# Nanobody swaps against a helix-turn-helix protein

The target is the helix-turn-helix type 11 domain-containing protein from Boseongicola aestuarii.

Target sequence: MSNTKPQSKRAQLAKMIKRKSGATVETLQDHLGWQPHTIRAEISRLRRTGLVVTCTAAARGSVYKAQVHAMAGVDA

Starting nanobody, numbered sequentially along the chain: DVQLQESGGGLVQAGGSLRLSCAASGSISRFFILGWWRQAPGKEREFVARIFDGDDTLLADSVKGRFTISIDSAENTLALQMNRLKPEDTAVYYCFAVGDDDYWGQGTQVTVSS

Here is the predicted structure of the unmutated complex.
């Protein structure tokens, strides 16, 4: 495992949207190097695994956030 | 190439217990989602439980309080402890993992007789 390059962009996506603030599409593009349609497809795939991911419109664009604990209810 | 193999299924009386295991080729720590889904005959596949990022668990309401999901790092396995089994728990149970790709096991039959 090189210390200079991420191993899995899917893991990075999941980590970024797991944060309390989630992540904007723009932030995900900048970090992952993916086009918006790839980000949307990967979010859709995560949803099919049973992960609850909310999408909230904000001034800086759509914000994706994973609801990783049912009790948390900190949702979108 | 990742392969997932379930074990521990079988026939059990209502009220009984079973423990399912899912063995992965390679290290299980490479997956950020690990879970179980089930499918009864003629029905769509149903979410049962998953662990996100190694420590964040979610169980379906229908199994909450009866099932426990865990990772056994020493054995490199995902486990599902199923207690107080009911006939409606009868299904094929599938191990599921997400890492660089999505992986599914072949399934193990669980049959709960009344």
């Amino acid at each position: 495992m090189s210390n200079t390059k991420p191993q899995s962009k899917r893991a990075q996506l999941a980590k970024m949207i797991k944060r309390k603030s989630g992540a904007t599409v723009e932030t995900l593009q900048d970090h992952l190097g993916w086009q918006p349609h790839t980000i949307r497809a990967e979010i859709s795939r995560l949803r099919r695994t049973g992960l609850v991911v909310t999408c909230t419109a904000a001034a800086r664009g759509s914000v994706y956030k994973a609801q990783v604990h049912a009790m948390a209810g900190v949702d979108a | 190439d990742v392969q997932l193999q379930e074990s521990g299924g079988g026939l059990v009386q209502a009220g009984g217990s079973l423990r399912l295991s899912c063995a992965a080729s390679g290290s299980i720590s490479r997956f950020f989602i690990l879970g179980w889904w089930r499918q009864a005959p003629g029905k769509e596949r149903e979410f049962v439980a998953r662990i996100f990022d190694g420590d964040d668990t979610l169980l379906a309401d229908s199994v909450k309080g009866r099932f426990t999901i865990s990772i056994d790092s020493a054995e490199n396995t995902l486990a599902l402890q199923m207690n107080r089994l009911k006939p409606e728990d009868t299904a094929v149970y599938y191990c599921f993992a997400v890492g660089d790709d999505d992986y599914w096991g072949q399934g193990t039959q669980v049959t709960v007789s009344s």

All structures and outcomes here are computed predictions, with no experiment to back them.

## Round 1: D56→N/L58→Y/D100→E

Q: For predicted binding, is D56→N/L58→Y/D100→E an upgrade or a downgrade?

A: Neither; it is a sideways move, and the starting design stays. In CDR2, N56 touches target V68 just as the aspartate does, while the larger Y58 extends its contact from target A70 to H69 and M71. In CDR3, D100 only grazes target S8 and R10, whereas E100 rests against S8 and hydrogen-bonds to R10 through its backbone. The added contacts bring no clear gain.

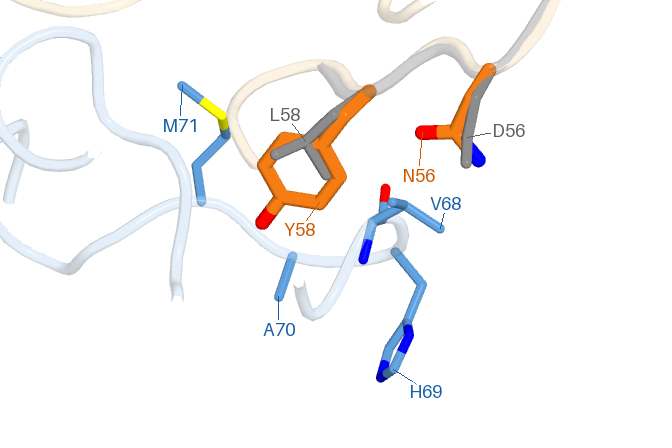
L58→Y and D56→N near target V68 to M71, with old side chains gray, new ones orange and target residues blue. The close-ups each come from a single predicted structure, whose polar contacts are dashed; only those that persist from model to model count as bonds in the text.

## Round 2: F32→D/D100→H/D102→W

Q: Is F32→D/D100→H/D102→W predicted to bind more weakly than the best design so far, or more strongly?

A: More weakly, most likely, so it is dropped. The variant has no reliable placement, which leaves only the old contacts as clues. F32 in CDR1 lies against target R10, A11, A14 and L46, a largely nonpolar patch that probably suits aspartate poorly. D102 in CDR3 forms salt bridges with target R10 and R45, which tryptophan cannot do.

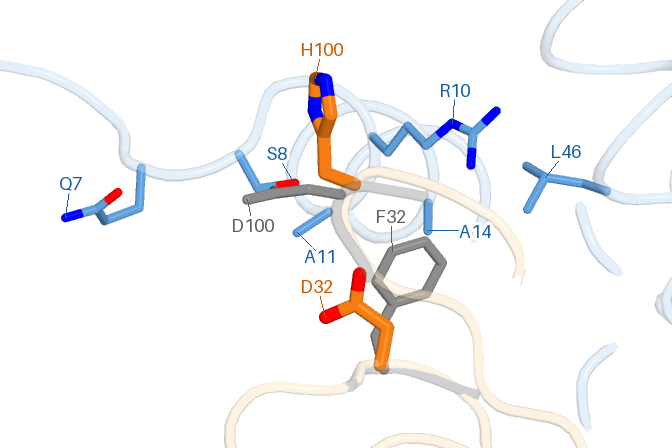
F32→D and D100→H on the earlier pose, near target S8, R10, A14 and L46.

## Round 3: F96→N/V98→L/G99→D

Q: Could you tell me whether F96→N/V98→L/G99→D loses or gains predicted affinity?

A: It loses predicted affinity and is set aside, with its position on the target uncertain. In CDR3, F96 and V98 both lean on target T49, and G99 skims target S8 and R10. A polar asparagine may cover T49 less well, and the two larger side chains may crowd the loop.

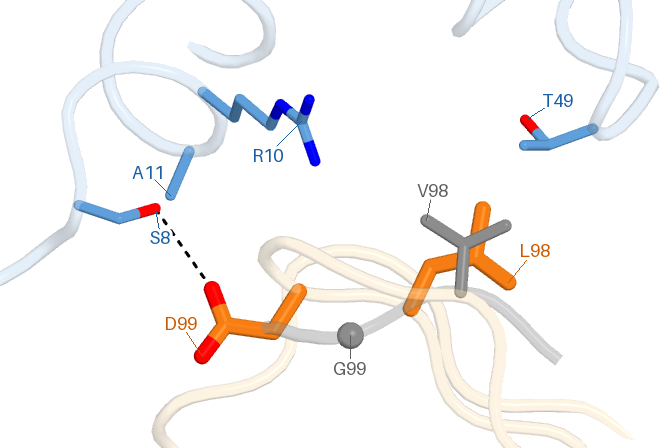
V98→L and G99→D beside target S8, R10, A11 and T49.

## Round 4: F52→W/L58→Y/F96→L

Q: Does the model make F52→W/L58→Y/F96→L an upgrade or a downgrade?

A: A large upgrade, and all three swaps carry forward. W52 in CDR2 keeps phenylalanine's contacts with target A14, K18, L51 and V68, and its wider ring reaches A66 too. Y58 lies along target H69, A70 and M71 and hydrogen-bonds to the H69 backbone, while L96 still meets target T49. Binder R50 and W104 gain contact with target M71 and V74, respectively, and binder D56 leaves target V68.

Broader coverage of nonpolar surface plausibly helps, but no swap is isolated. Y58 also appears in round 1 without a gain, so its value may depend on its neighbors.

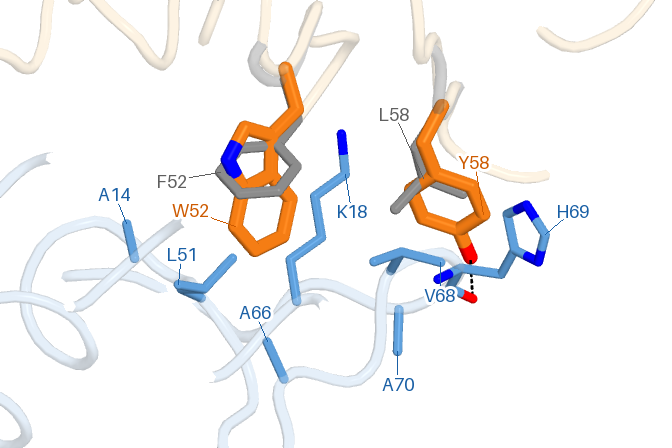
F52→W and L58→Y near target A14, K18, L51, A66 and H69, with the old binder laid onto the new pose.

## Round 5: W52→I/Y58→L/L96→F

Q: Would W52→I/Y58→L/L96→F be expected to bind more weakly or more strongly?

A: Much more weakly, most likely, and it is discarded. Positions 58 and 96 revert, so this is the starting design with isoleucine at 52. Unlike that design, it cannot be placed with confidence. This suggests that the target surface around A14, K18 and L51 favors a broad ring over a small branched chain.

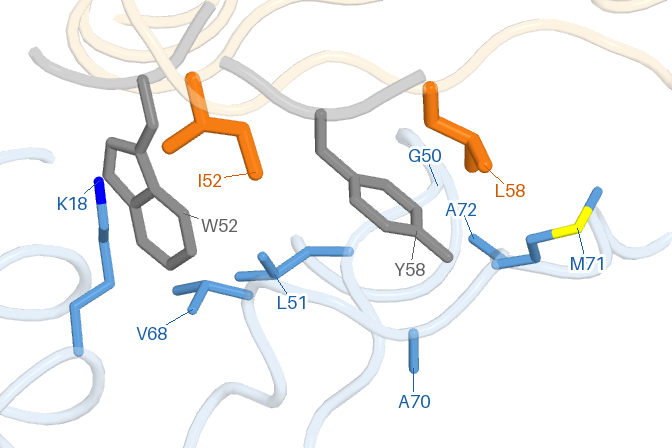
W52→I and Y58→L beside target K18, L51, V68 and M71.

## Round 6: F32→I/R50→K/D102→S

Q: Does F32→I/R50→K/D102→S lose or gain modelled affinity?

A: It loses a great deal in the model, yields no dependable complex and is dropped. R50 in CDR2 hydrogen-bonds to the target V68 backbone and touches M71; lysine keeps the charge but may lack the reach. Isoleucine removes the F32 ring from the patch around target A14, and serine gives up the salt bridge from D102 to target R10.

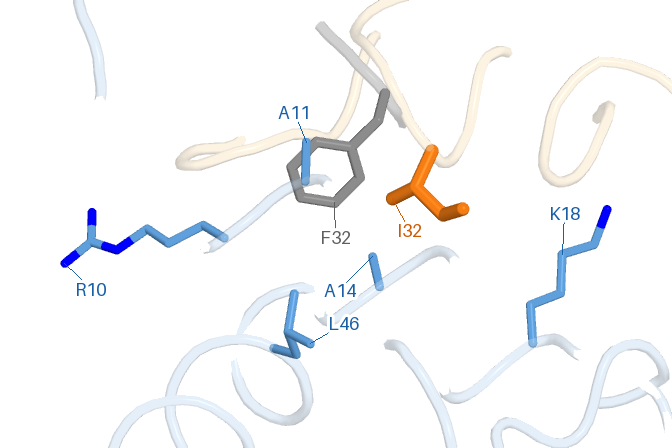
F32→I beside target R10, A11, A14 and L46.

## Round 7: R50→Y/Y58→D/G99→Y

Q: Is R50→Y/Y58→D/G99→Y a predicted upgrade or downgrade?

A: A steep downgrade, with no trustworthy pose, and it is not kept. R50 and Y58 both hydrogen-bond to the backbone of the target loop at V68 and H69, so replacing both may release that loop. Tyrosine at 99 also adds bulk where glycine's backbone bonds to target R10.

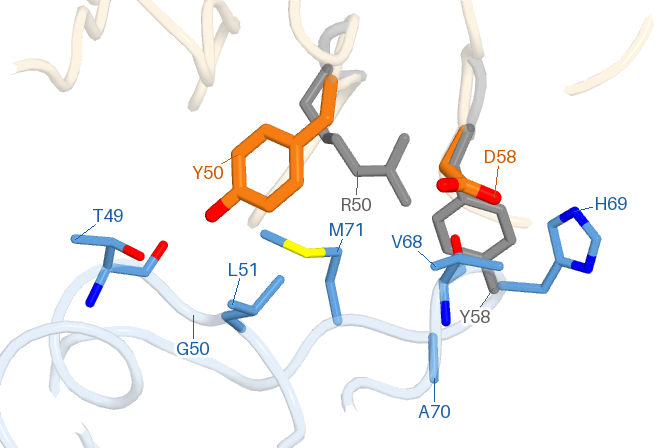
Y58→D and R50→Y on the earlier pose, near target L51 and V68 to M71.

## Round 8: R30→L/D56→T/G99→D

Q: Should R30→L/D56→T/G99→D bind more weakly or more strongly, by prediction?

A: Far more weakly, most likely, so it is discarded. Locally the chemistry looks attractive. L30 in CDR1 removes a positive charge near target K5, and D99 adds a salt bridge to K5 and a hydrogen bond to target S8. T56 trades a salt bridge with target K18 for a hydrogen bond.

Elsewhere, however, Y58 loses its bond to target H69, R50 moves from target M71 to L51, and W104 leaves target V74. The looser hold on this loop may outweigh the gains.

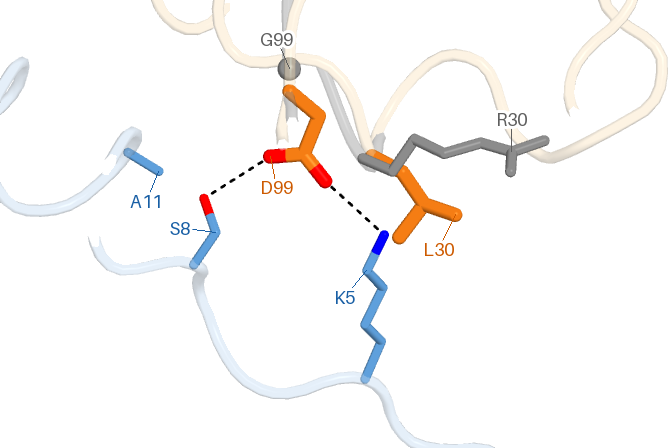
G99→D and R30→L beside target K5, S8 and A11.

## Round 9: I33→L/L96→F/V98→E

Q: Can you say whether I33→L/L96→F/V98→E loses or gains computed affinity?

A: It loses heavily in the computation and is dropped, its pose unresolved. I33 in CDR1 contacts target L51, while L96 and V98 meet target T49. Glutamate may put a charge into a close nonpolar contact, though the two changes of shape could also contribute.

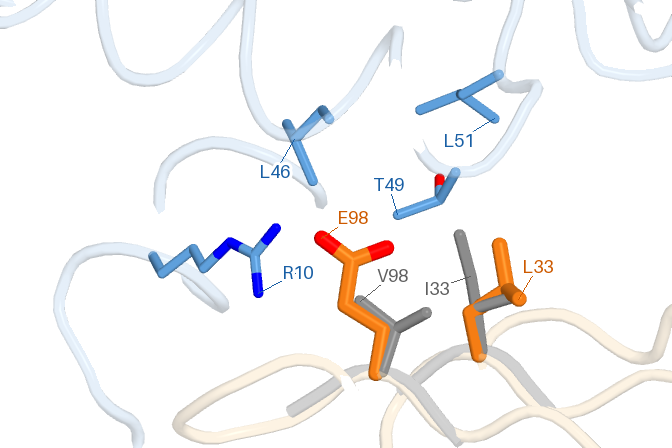
V98→E and I33→L on the earlier pose, near target L46, T49 and L51.

## Round 10: D56→N/T57→V/D100→E

Q: In modelled binding, is D56→N/T57→V/D100→E an upgrade or a downgrade?

A: An upgrade, and all three swaps join the best design so far. N56 stays against target K18 but gives up the salt bridge. Position 57 in CDR2 has no lasting target contact before or after. D100 hydrogen-bonds to target S8, whereas the longer E100 rests on S8 and bonds to target R45 through its backbone.

That link may steady CDR3, but the contacts do not fully explain the gain. N56 and E100 bring no net benefit in round 1, so the surrounding residues probably matter.

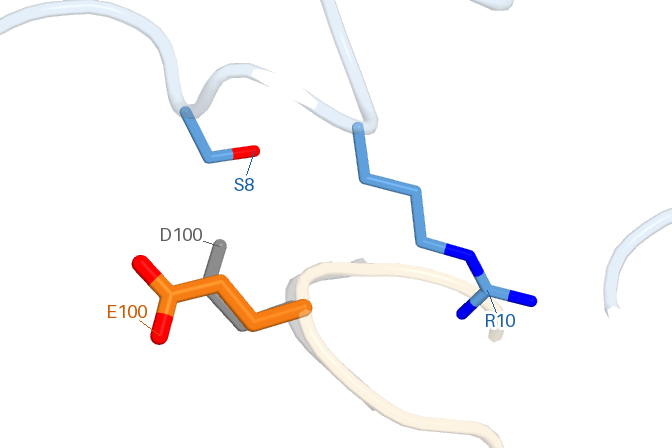
D100→E beside target S8 and R10.

## Round 11: R50→V/D101→S/D102→G

Q: Is R50→V/D101→S/D102→G expected to bind more weakly than the best design so far, or more strongly?

A: Much more weakly, most likely; it has no credible pose and is set aside. In CDR3, D101 pairs with target R45 and D102 with target R10, and neutral residues forfeit both salt bridges. Valine also cannot supply R50's hydrogen bond to the target V68 backbone.

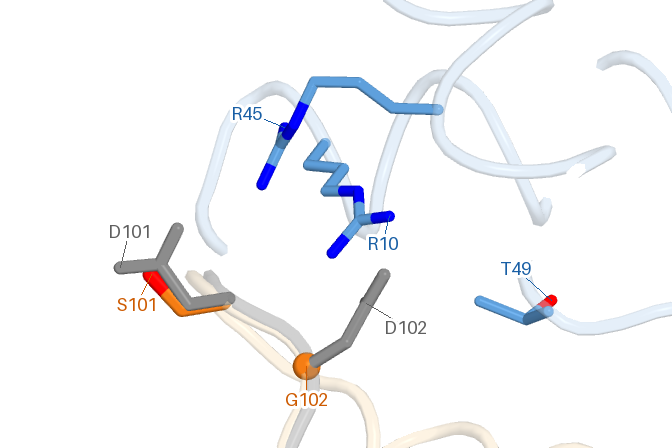
D102→G and D101→S on the earlier pose, near target R10, R45 and T49.

## Round 12: G99→R/D101→E/D102→E

Q: Would you tell me whether G99→R/D101→E/D102→E loses or gains predicted affinity?

A: It loses much of its predicted affinity and is dropped, with no firm placement. The glutamates keep their charge, but their extra length may misalign the salt bridges with target R45 and R10. Arginine at 99 also brings bulk and like charge next to target R10, which could be enough by itself.

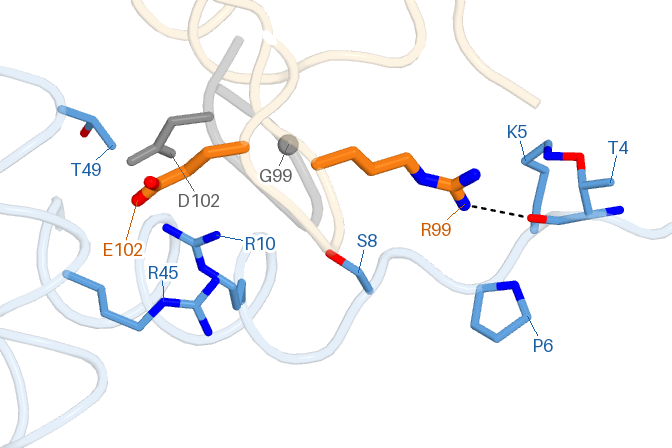
D102→E and G99→R beside target K5, S8, R10 and R45.

## Round 13: F32→L/R50→V/D102→E

Q: Does the prediction rate F32→L/R50→V/D102→E an upgrade or a downgrade?

A: A severe downgrade, too uncertain to place, and it is discarded. Leucine stays nonpolar but may cover target A11, A14 and L46 less fully than F32. Valine removes R50's bond to target V68, and glutamate lengthens the partner of target R10. The blame cannot be divided among them.

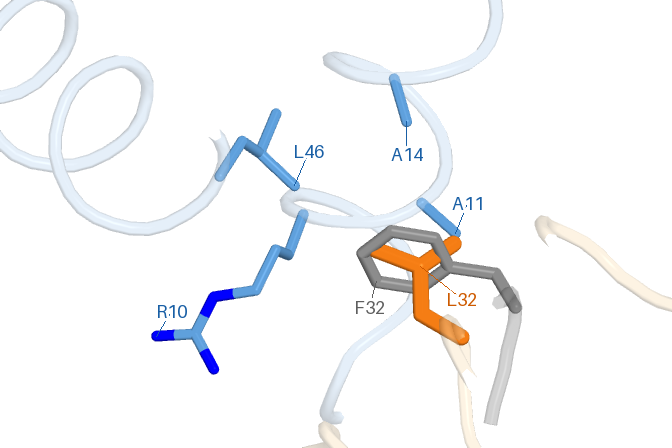
F32→L beside target R10, A11, A14 and L46.

## Round 14: W52→F/G99→Y/E100→D

Q: Is W52→F/G99→Y/E100→D modelled to bind more weakly or more strongly?

A: Far more weakly, most likely, so it is not kept. F52 retains tryptophan's contacts except target V68. Y99 bonds through its backbone to target S8 instead of R10, and D100 loses the link to target R45. The binder shifts, and its framework residue W37 moves from target G50, G73 and V74 to R48 and T49. The smaller ring and altered CDR3 may together unseat the interface.

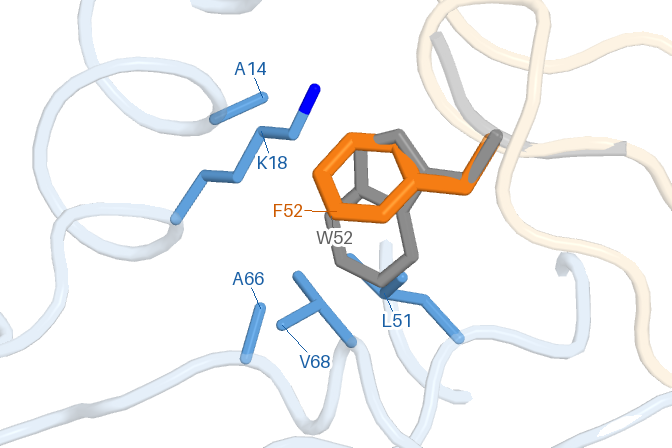
W52→F near target A14, K18, L51, A66 and V68, with the old binder laid onto the new pose.

## Round 15: F32→R/I33→H/Y58→H

Q: Does F32→R/I33→H/Y58→H lose or gain expected affinity?

A: It is expected to lose a lot, finds no convincing pose and is dropped. Arginine puts a positive charge where F32 lies against target R10, and histidine brings polarity to I33's contact with target L51. H58 may be too short to reproduce tyrosine's bond to target H69.

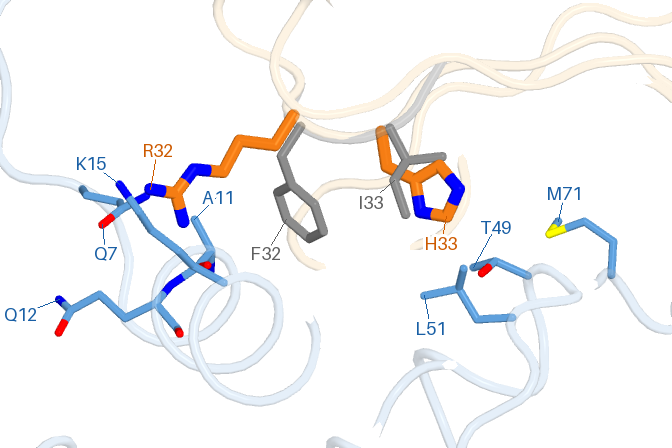
F32→R and I33→H on the earlier pose, near target A11, K15, T49 and L51.

## Round 16: R50→F/W52→E/Y58→H

Q: For computed binding, is R50→F/W52→E/Y58→H an upgrade or a downgrade?

A: A major downgrade, with the pose left in doubt, and it is discarded. Glutamate could in principle pair with target K18, but it probably cannot replace W52's coverage of target A14, L51, A66 and V68. Both CDR2 residues that bond to the target backbone at V68 and H69 change as well.

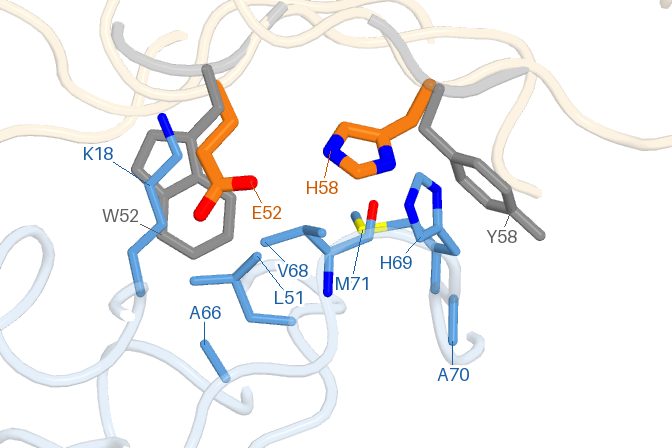
W52→E and Y58→H on the earlier pose, near target K18, L51, V68 and H69.

## Round 17: Y58→L/L96→K/D102→Y

Q: Would Y58→L/L96→K/D102→Y be predicted to bind more weakly or more strongly?

A: Much more weakly, most likely; it cannot be reliably placed and is set aside. L58 has no hydroxyl to offer target H69, and Y102 has no charge to pair with target R10. Lysine puts a charge where L96 meets target T49, which is probably unwelcome so near target R45.

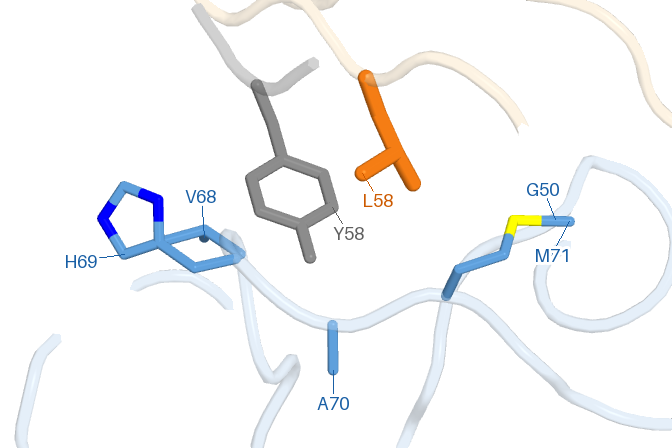
Y58→L beside target G50 and V68 to M71.

## Round 18: S27→T/R50→L/Y58→R

Q: Could you say whether S27→T/R50→L/Y58→R loses or gains modelled affinity?

A: It loses modelled affinity and is dropped. Position 27 in CDR1 makes no stable contact either way. L50 leaves target V68 and M71 for G50 and L51. R58 leaves target H69 to M71, bonding instead to the target G50 backbone and touching target V52. The binder shifts, and its W37 loses target G50, G73 and V74. The new contacts apparently do not make up for the old.

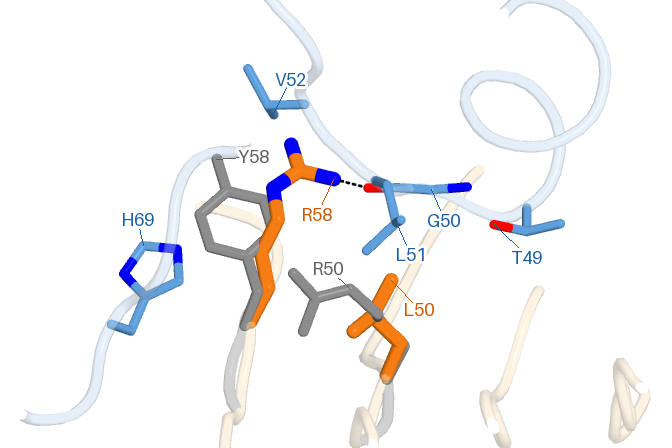
Y58→R and R50→L near target G50, L51, V52 and H69, with the old binder laid onto the new pose.

## Round 19: N56→D/Y58→E/E100→D

Q: Is N56→D/Y58→E/E100→D an expected upgrade or downgrade?

A: A large downgrade, and it is not kept. D56 regains its salt bridge with target K18, and D100 its hydrogen bond to target S8. E58, however, touches only target V68, giving up H69 to M71. The binder shifts, with framework residues W37 and F47 losing target G73, V74 and M71. Both aspartates are present in the successful round 4 variant, so losing the tyrosine is the likeliest cause, though it is not isolated.

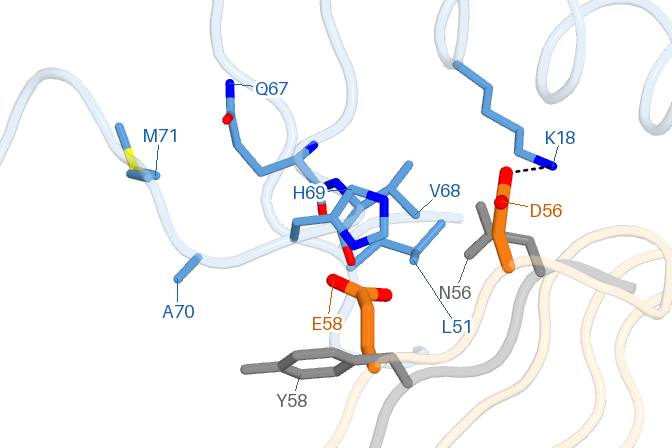
Y58→E and N56→D beside target K18 and V68 to M71.

## The best design and what the target wants

The best design overall comes from round 10 and carries F52→W/D56→N/T57→V/L58→Y/F96→L/D100→E. Its predicted binding is far better than the starting design's, and its modelled interface is moderately confident.

Final sequence: DVQLQESGGGLVQAGGSLRLSCAASGSISRFFILGWWRQAPGKEREFVARIWDGDNVYLADSVKGRFTISIDSAENTLALQMNRLKPEDTAVYYCLAVGEDDYWGQGTQVTVSS

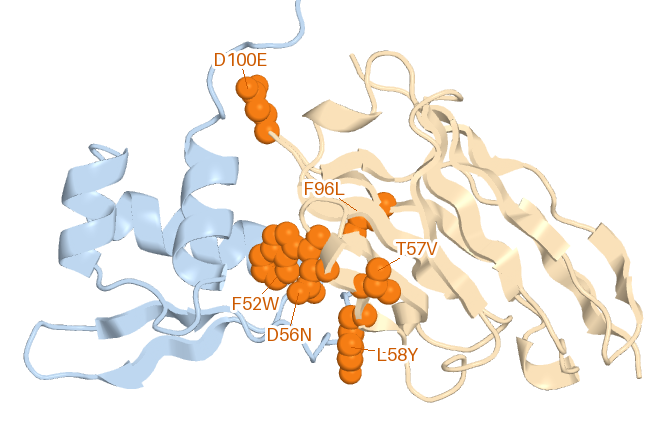
The whole final complex, with the target pale blue, the binder pale orange and side chains that differ from the start as orange spheres.

The predictions favor aromatic rings on the target's nonpolar patches: binder F32 against target A11, A14 and L46, and binder W52 across target A14, K18, L51, A66 and V68. Binder I33 on target L51, and L96 and V98 on target T49, appear to need modest nonpolar side chains.

They also favor a firm hold on the target loop from V68 to V74. Binder R50 and Y58 supply long side chains that hydrogen-bond to its backbone, while framework W37, F47 and W104 add nonpolar contact.

The target's positive residues are met by aspartates: binder D53 at target K18, D101 at target R45 and D102 at target R10. In CDR3, G99 and E100 add backbone hydrogen bonds to those arginines, while position 56 can be neutral.

The predictions argue against shrinking or charging the aromatic positions, replacing R50, adding a side chain at 99, or altering the aspartates at 101 and 102. A new salt bridge does not appear to repay a lost hold on the target loop. Because the swaps come in groups, these preferences are inferences from combinations.